User: The target is the NlpC/P60 domain of probable endopeptidase p60 from Listeria grayi: SASFSALYAEAKKHLGKPYTWGARGPSTFDCSGFTSYVFNQVGLSLSGNSATQYANSTKISESQAQPGDLVFFNYGSGIAHVGIYIGGGQMIDAQDNGVSIDNIHGNGWGQYLVGFGRV

The starting antibody Fv, numbered sequentially along each chain, is: VH: QVQLVQSGAEVKKPGASVKVSCKASGYTFTEHPTHWVRQAPGQGLEWIGYINPEYGYTYYNQKFKNRVTMTRDTSTSTAYMELSRLRSEDTAVYYCARLFYSRSTKTSSLDIWGQGTTLTVSS VL: DIQMTQSPSSLSASVGDRVTITCKASQSVIKSRYNFLNWYQQKPGKAPKLLIYAASTLQSGVPSRFSGSGSGTDFTLTISPVQAEDFATYYCQQDYELPLTFGAGTKLELK

Predicted structure:
């Protein structure tokens, strides 16, 4: 949609920026800091850590997921990672190597995907 | 004391369905994804898919996508795998396995396996 | 999909020998400094048993005669010295991306 175009254009500006735990941009990010920052920059409200973002989103099935939805991961102790789904099995997210485009079913985290959320 | 106990052997005709159970004990079932892997006679291991027991999320090997359904009952700590439209090629031992995440290496492994459920599909 | 190529498909050894088994991934399975590569042992009629994870970390309760090495795409399982209970089939497995994939197996037989 037009909303996704603006969201993705904003997200891409930050490719390669470093990961820092607790950081909320614009210089460095953690996972939920990145999603919050990008959404807020295009006028969409999104706040909180990854668990809060999951709790407050509308749950979307994998078959209905669209670019712009959030994608969430849980390693066993609650929601711990979030990215912006961009379609084609990929997301843009802030992770240990910085902001990058990553395979939602690879990169060592695919077995921990737990769902999609719409803001 | 951590273990996965699977339901007993099954014999089915082509076109039928089978549902295999996998009961977890000795660990918190909802904290670990459950994976399913099969092994045809004399062959290697083939991954079928997984279920996240807390959230119910599943992801299947595309080979099985339209024929497999994984479910769970968190109140009994039991995972299930149902395979439909059975063919003779589905004859195999079916295993469930626990996914364990190592925080020290940030990697995972299938550290506990069920004893296996033998499925024979013959006309 | 990441294909796992294991060699040899079988080998014979005597108790006391040093045995190596290789596993090659079609793509790198490393993230940060950690390799998403596991080794399993399987005896006839039994479920696989985890031996090694993260390429080189021994699972609890596994004897130190088993060791793993390698990085990226090329990995080796070493058994030294081989004991009577080690005659089995060994599988490597990547857990870097879905679908999870296993090598075809290496059968270690008594010479």
């Amino acid at each position: 949609s037009a909303s996704f175009s603006a969201l993705y254009a904003e997200a891409k500006k930050h490719l390669g920026k470093p990961y820092t735990w607790g950081a909320r941009g614009p210089s460095t990010f953690d996972c939920s800091g990145f999603t919050s920052y990008v959404f807020n920059q295009v006028g969409l409200s999104l706040s909180g850590n990854s668990a809060t973002q999951y709790a407050n989103s509308t749950k979307i099935s994998e078959s209905q997921a669209q670019p712009g939805d959030l994608v969430f991961f849980n390693y066993g102790s609650g929601i711990a990672h979030v990215g912006i789904y961009i379609g084609g099995g990929q997301m843009i997210d802030a992770q240990d190597n910085g902001v990058s485009i990553d395979n939602i079913h690879g990169n060592g985290w695919g077995q921990y995907l737990v769902g999609f959320g719409r803001v | 004391q951590v273990q996965l106990v699977q339901s007993g052997a099954e014999v089915k005709k082509p076109g039928a369905s089978v549902k295999v159970s996998c009961k977890a004990s000795g660990y918190t079932f909802t904290e670990h994804p459950t994976h399913w892997v099969r092994q045809a006679p004399g062959q290697g291991l083939e991954w079928i898919g997984y279920i996240n027991p807390e959230y119910g999320y599943t992801y299947y090997n595309q080979k099985f996508k339209n024929r497999v359904t994984m479910t769970r009952d968190t109140s009994t700590s039991t995972a299930y795998m149902e395979l439909s439209r059975l063919r003779s090629e589905d004859t195999a031992v079916y295993y469930c396995a626990r996914l364990f995440y190592s925080r020290s290496t940030k990697t995972s492994s299938l550290d506990i396996w069920g004893q296996g459920t033998t499925l024979t599909v013959s006309s | 999909d990441i294909q796992m190529t294991q060699s040899p498909s079988s080998l014979s050894a005597s108790v006391g020998d040093r045995v190596t088994i290789t596993c090659k991934a079609s793509q790198s399975v490393i993230k940060s400094r950690y390799n998403f590569l596991n080794w399993y042992q399987q005896k006839p009629g039994k479920a696989p048993k985890l031996l090694i994870y993260a390429a080189s970390t021994l699972q609890s309760g596994v004897p130190s005669r088993f060791s793993g090495s390698g990085s990226g795409t090329d990995f080796t399982l070493t058994i030294s010295p081989v004991q009577a209970e080690d005659f089995a089939t060994y599988y490597c497995q990547q857990d870097y991306e879905l679908p999870l994939t296993f090598g075809a197996g290496t059968k270690l037989e008594l010479k």

Every structure and binding outcome here is computed rather than measured.

The first design has alanine in place of heavy-chain Asn52 and asparagine in place of light-chain Asp95. Asn52 grazes target Val114, and Asp95 grazes target Gly108 and Gln111. What happens?

Expert: The modelled interface improves slightly, making this the running best. The alanine rests against Val114, and the new asparagine hydrogen-bonds to Gln111. Either closer fit may help, though heavy-chain His35 loses its hold on Gln111.

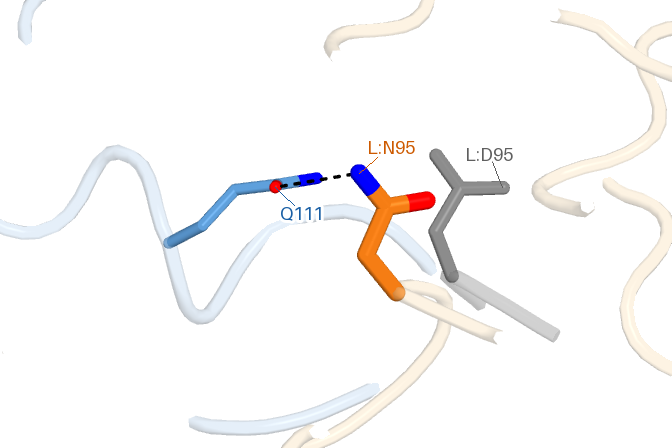
Asparagine (orange) in place of light-chain Asp95 (gray), with target Gln111 (blue). Throughout, dashed lines are the polar contacts of just the one model drawn; the text follows the consensus of the predictions, so the two can differ.

User: What about serine in place of light-chain Tyr96 and arginine in place of light-chain Leu98? Tyr96 contacts target Asn107 and Gly108; Leu98 contacts target His105 and Gly110.

Expert: Predicted binding is essentially unchanged, so neither is kept. The pose shifts, and arginine's hydrogen bonds to His105 and Gly110 may offset the lost Asn107 contacts.

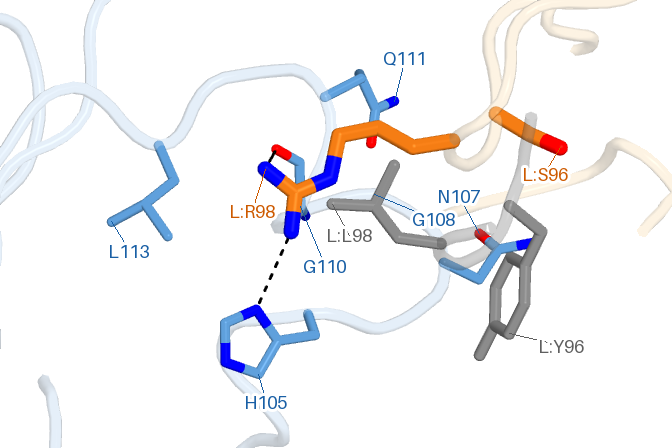
Light-chain Ser96 and Arg98, with target His105, Asn107 and Gly110.

User: And asparagine in place of light-chain Ser32, which brushes target Asp96 and Asn97?

Expert: The modelled interface holds steady, and the running best stands. A hydrogen bond forms to Asn97 while one to target Ser77 disappears elsewhere, possibly an even trade.

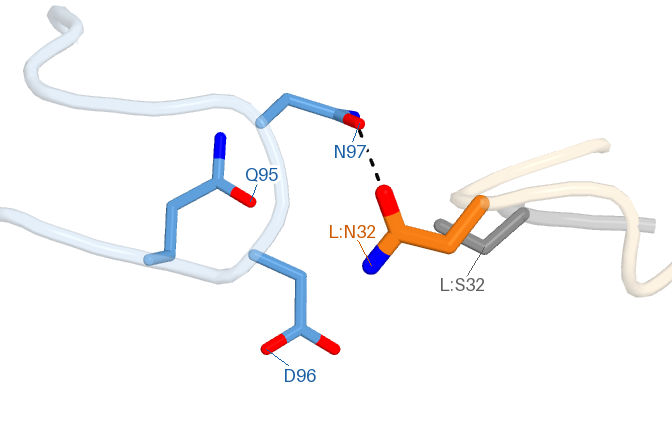
Light-chain Asn32, with target Asp96 and Asn97.

User: Heavy-chain Leu99 lies against target Gln111. How does histidine fare in its place?

Expert: Predicted binding is reduced, so leucine stays. Histidine touches target Gln111 and Tyr112, but heavy-chain Ser108 and Arg103 each lose a hydrogen bond. The polar ring may unsettle their loop.

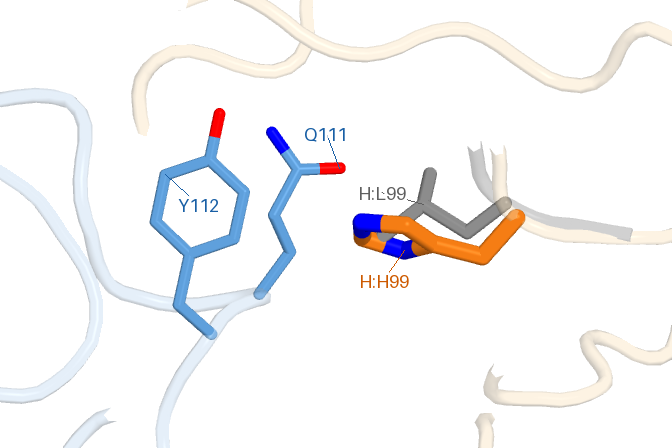
Heavy-chain His99, with target Gln111 and Tyr112.

User: What about lysine in place of heavy-chain Arg103, which hydrogen-bonds to target Ser77, and leucine in place of light-chain Phe36, which touches target Gly108?

Expert: Predicted binding stays about the same, and neither carries forward. Both contacts fade, suggesting that they contribute little.

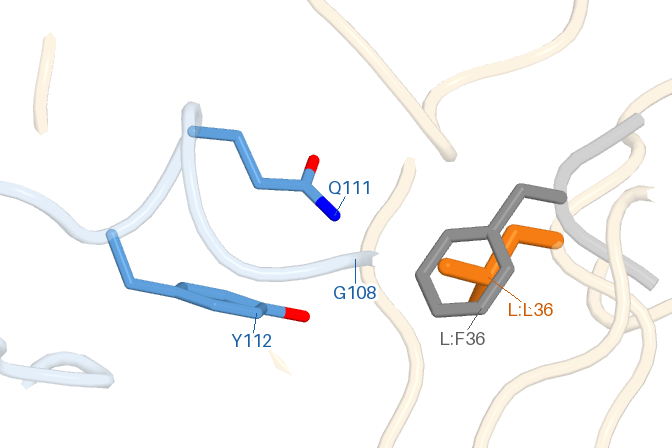
Light-chain Leu36, with target Gly108 and Gln111.

User: Heavy-chain Glu54 hydrogen-bonds to target Asn74, and heavy-chain Ser108 to target Gln111 and Tyr112. What follows from serine in place of Glu54 and leucine in place of Ser108?

Expert: The modelled interface deteriorates sharply, and both are dropped. Leucine still touches Gln111 and Tyr112, but all three hydrogen bonds vanish. That loss is the likely cost, though each edit's share is unknown.

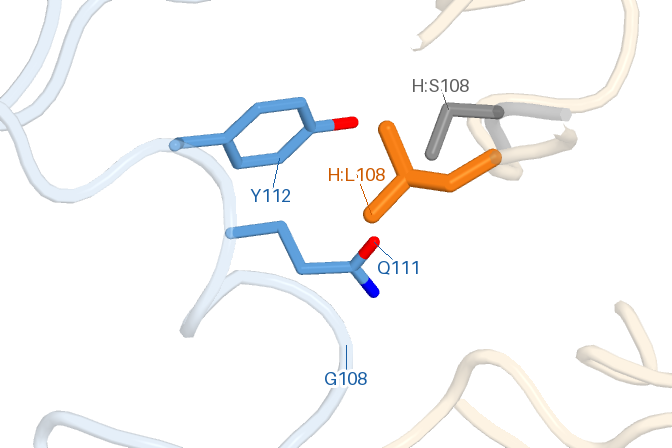
Heavy-chain Leu108, with target Gln111 and Tyr112.

User: How about leucine in place of light-chain Phe36, against target Gly108, with histidine in place of light-chain Leu98, against target His105 and Gly110?

Expert: Predicted binding is improved, and both join the running best. The new leucine meets target Gln111. Histidine keeps the old contacts and adds hydrogen bonds to His105 and the Gly110 backbone, which a leucine side chain cannot make. These plausibly help, but neither edit is isolated.

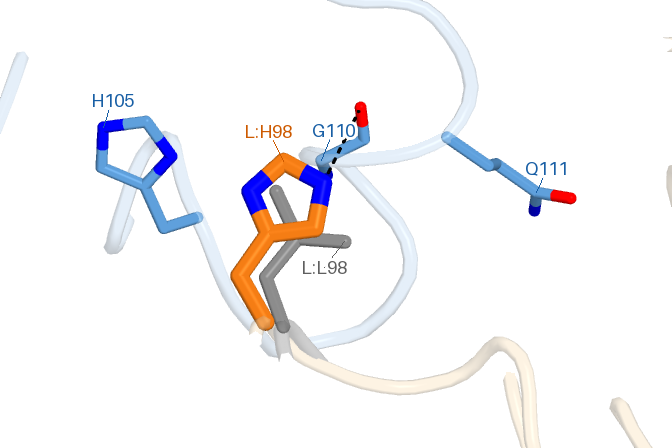
Light-chain His98, with target His105 and Gly110.

User: Light-chain Lys31 and Tyr96 both contact target Asn107 and Gly108. What about arginine in place of Lys31 and valine in place of Tyr96?

Expert: The modelled interface deteriorates, so neither stays. Arginine reaches target Trp109, and valine preserves the backbone bonds. Losing tyrosine's side-chain bond to Asn107, and light-chain His98's bond to target Gly110, may outweigh the added packing.

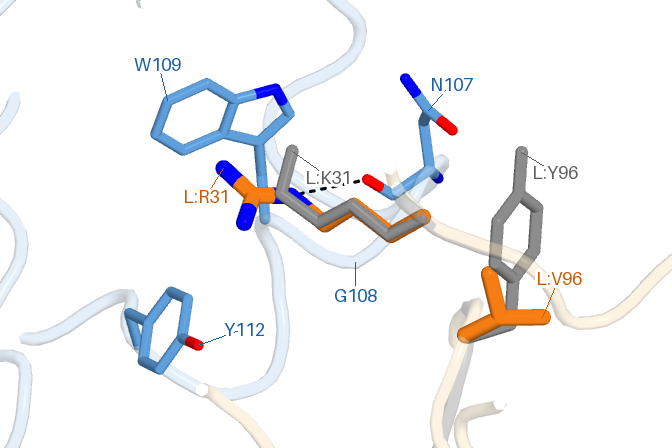
Light-chain Arg31 and Val96, with target Asn107, Gly108 and Trp109.

User: And glutamine in place of heavy-chain Tyr55, which leans on target Tyr54 and Lys59?

Expert: This reduces predicted binding, and tyrosine remains. Glutamine keeps Tyr54 but trades Lys59 for target Val114. Two light-chain hydrogen bonds to target Asn107 also disappear, so the cost may be indirect.

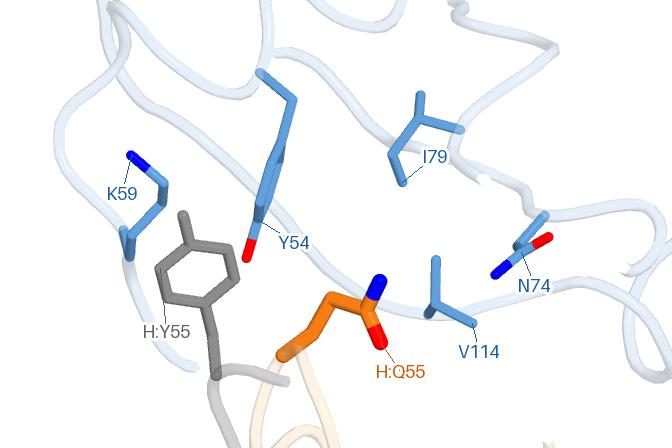
Heavy-chain Gln55, with target Tyr54, Lys59 and Val114.

User: What about aspartate in place of heavy-chain Glu31, which has no stable contact, and glutamate in place of heavy-chain Tyr57? That tyrosine hydrogen-bonds to target Glu62 and covers target Leu113 through Phe116.

Expert: Predicted binding is greatly reduced, and both are discarded. No reliable pose emerges, so new contacts cannot be read. Removing the ring and placing a negative charge near Glu62 is a plausible cause, although the aspartate may contribute.

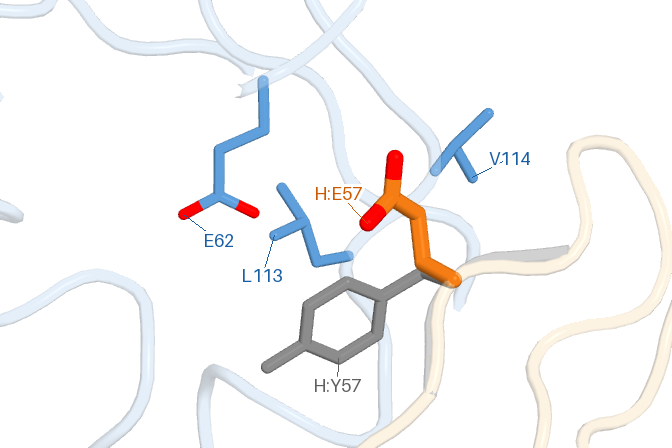
Glutamate in place of heavy-chain Tyr57, with the old binder overlaid on the new pose and target Glu62, Leu113 and Val114 drawn.

User: Heavy-chain Tyr50 hydrogen-bonds to target Leu113's backbone, and heavy-chain Tyr55 touches target Tyr54 and Lys59. How do methionine in place of Tyr50 and glutamine in place of Tyr55 fare?

Expert: The modelled interface deteriorates severely, so both tyrosines stay. Glutamine hydrogen-bonds to Tyr54, but methionine hardly reaches Leu113. Since glutamine alone costs less, losing Tyr50's backbone bond probably adds to the damage.

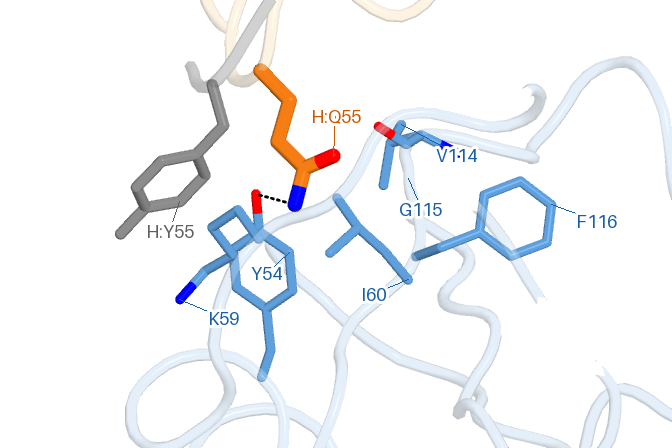
Heavy-chain Gln55, with target Tyr54, Lys59 and Gly115.

User: What about valine in place of heavy-chain Tyr57, the partner of target Glu62 and Leu113 through Phe116?

Expert: Predicted binding falls steeply, and the edit is dropped. Valine touches only target Val114 and Gly115. Hydrophobicity alone seems insufficient without tyrosine's broad ring and hydroxyl.

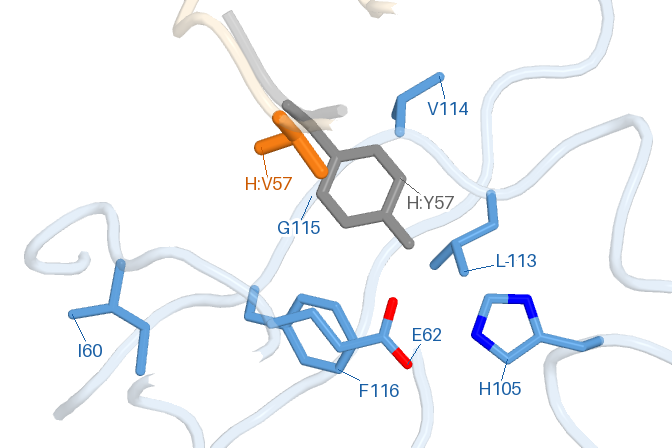
Heavy-chain Val57, with target Glu62 and Leu113 through Phe116.

User: Heavy-chain Lys106 bonds through its backbone to target Tyr112, and heavy-chain Ser108 bonds to target Gln111. What happens with glutamate in place of Lys106 and tyrosine in place of Ser108?

Expert: The modelled interface deteriorates, and neither is kept. Glutamate retains the backbone bond. Tyrosine gains bonds to target Asn74 and Gly76 but loses serine's side-chain bond to Gln111, and two light-chain bonds to target Asn107 go too. Added bulk or reversed charge could be responsible.

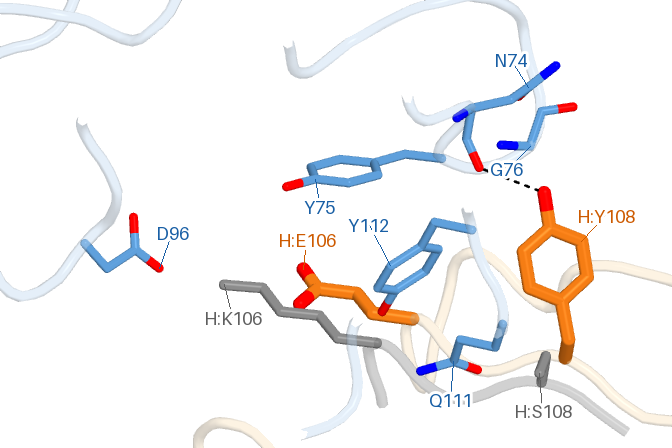
Heavy-chain Glu106 and Tyr108, with target Asn74, Gly76, Gln111 and Tyr112.

User: And glutamate in place of heavy-chain Tyr55, against target Tyr54 and Lys59, with histidine in place of heavy-chain Lys106, bonded to target Tyr112?

Expert: Predicted binding is roughly unchanged, leaving the running best as it is. Histidine preserves the backbone bond, and glutamate adds a hydrogen bond to target Asn74, perhaps compensating for the missing ring.

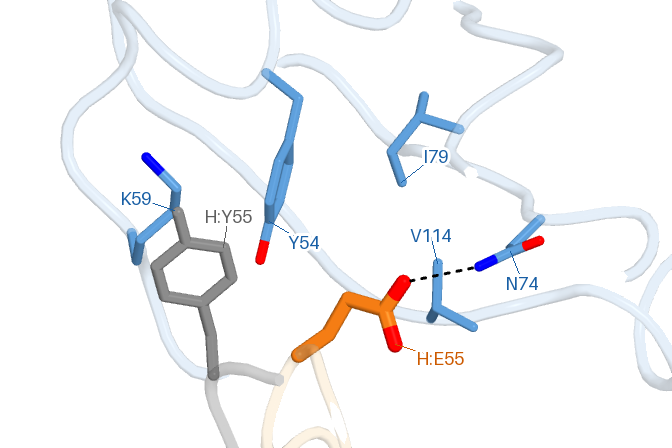
Heavy-chain Glu55, with target Tyr54, Lys59 and Asn74.

User: What about isoleucine in place of heavy-chain Tyr101, which touches target Tyr75, Gly76 and Tyr112, and leucine in place of light-chain His98, which bonds to target His105 and Gly110?

Expert: Predicted binding is reduced, so both are set aside. Isoleucine keeps all three partners, whereas leucine loses histidine's side-chain hydrogen bonds. This again suggests those bonds matter, without isolating them.

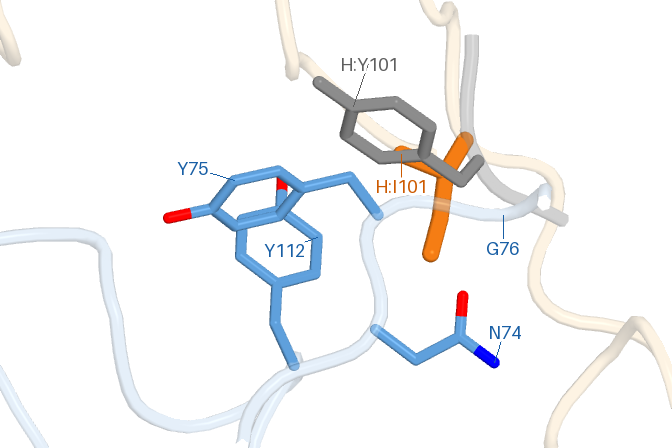
Heavy-chain Ile101, with target Tyr75, Gly76 and Tyr112.

User: How does leucine fare in place of heavy-chain Thr107, which only skims target Gln111 and Tyr112?

Expert: The modelled interface improves, giving a new running best. Leucine also just skims them, so its own contacts do not explain the gain. It may reposition the loop, since heavy-chain Tyr101 now bonds to Gln111's backbone and heavy-chain Lys106 meets target Tyr75.

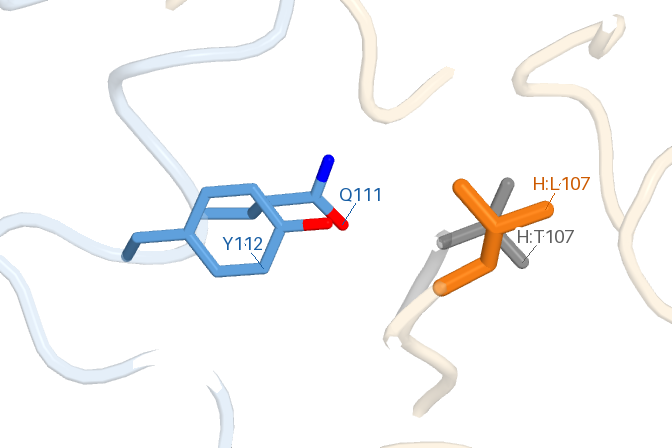
Heavy-chain Leu107, with target Gln111 and Tyr112.

User: Which design is best overall?

Expert: The one carrying heavy-chain Ala52 and Leu107 with light-chain Leu36, Asn95 and His98. Its modelled interface is confident, and predicted binding is greatly improved over the start.

Its sequence is: VH: QVQLVQSGAEVKKPGASVKVSCKASGYTFTEHPTHWVRQAPGQGLEWIGYIAPEYGYTYYNQKFKNRVTMTRDTSTSTAYMELSRLRSEDTAVYYCARLFYSRSTKLSSLDIWGQGTTLTVSS VL: DIQMTQSPSSLSASVGDRVTITCKASQSVIKSRYNLLNWYQQKPGKAPKLLIYAASTLQSGVPSRFSGSGSGTDFTLTISPVQAEDFATYYCQQNYEHPLTFGAGTKLELK

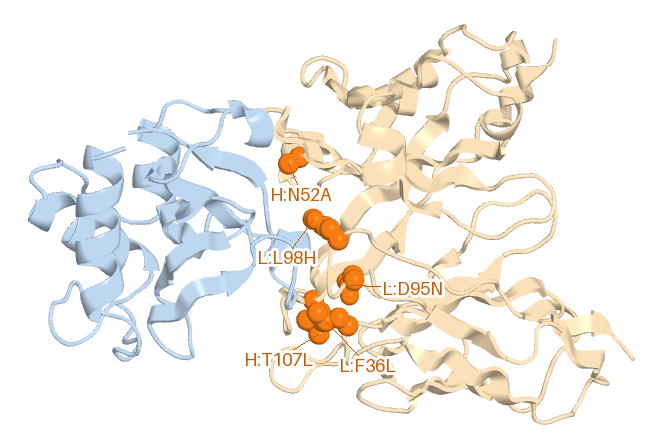
The final complex, with the target pale blue, the binder pale orange and changed side chains as orange spheres.

User: What does this target want from a binder?

Expert: The predictions favor tyrosines at heavy-chain 57, covering target Leu113 through Phe116 and bonding to target Glu62, and at heavy-chain 50, bonding to Leu113's backbone. Heavy-chain 55 suits tyrosine over glutamine, though glutamate is tolerated in one pairing. Heavy-chain 107 prefers leucine to threonine.

Along target His105 through Tyr112, they favor hydrogen-bonding side chains: heavy-chain Tyr101 and Ser108, and light-chain Lys31, Tyr96 and His98, although this evidence comes from paired edits. They argue against small or acidic residues at heavy-chain 57, histidine at heavy-chain 99 and, more tentatively, bulk at heavy-chain 108.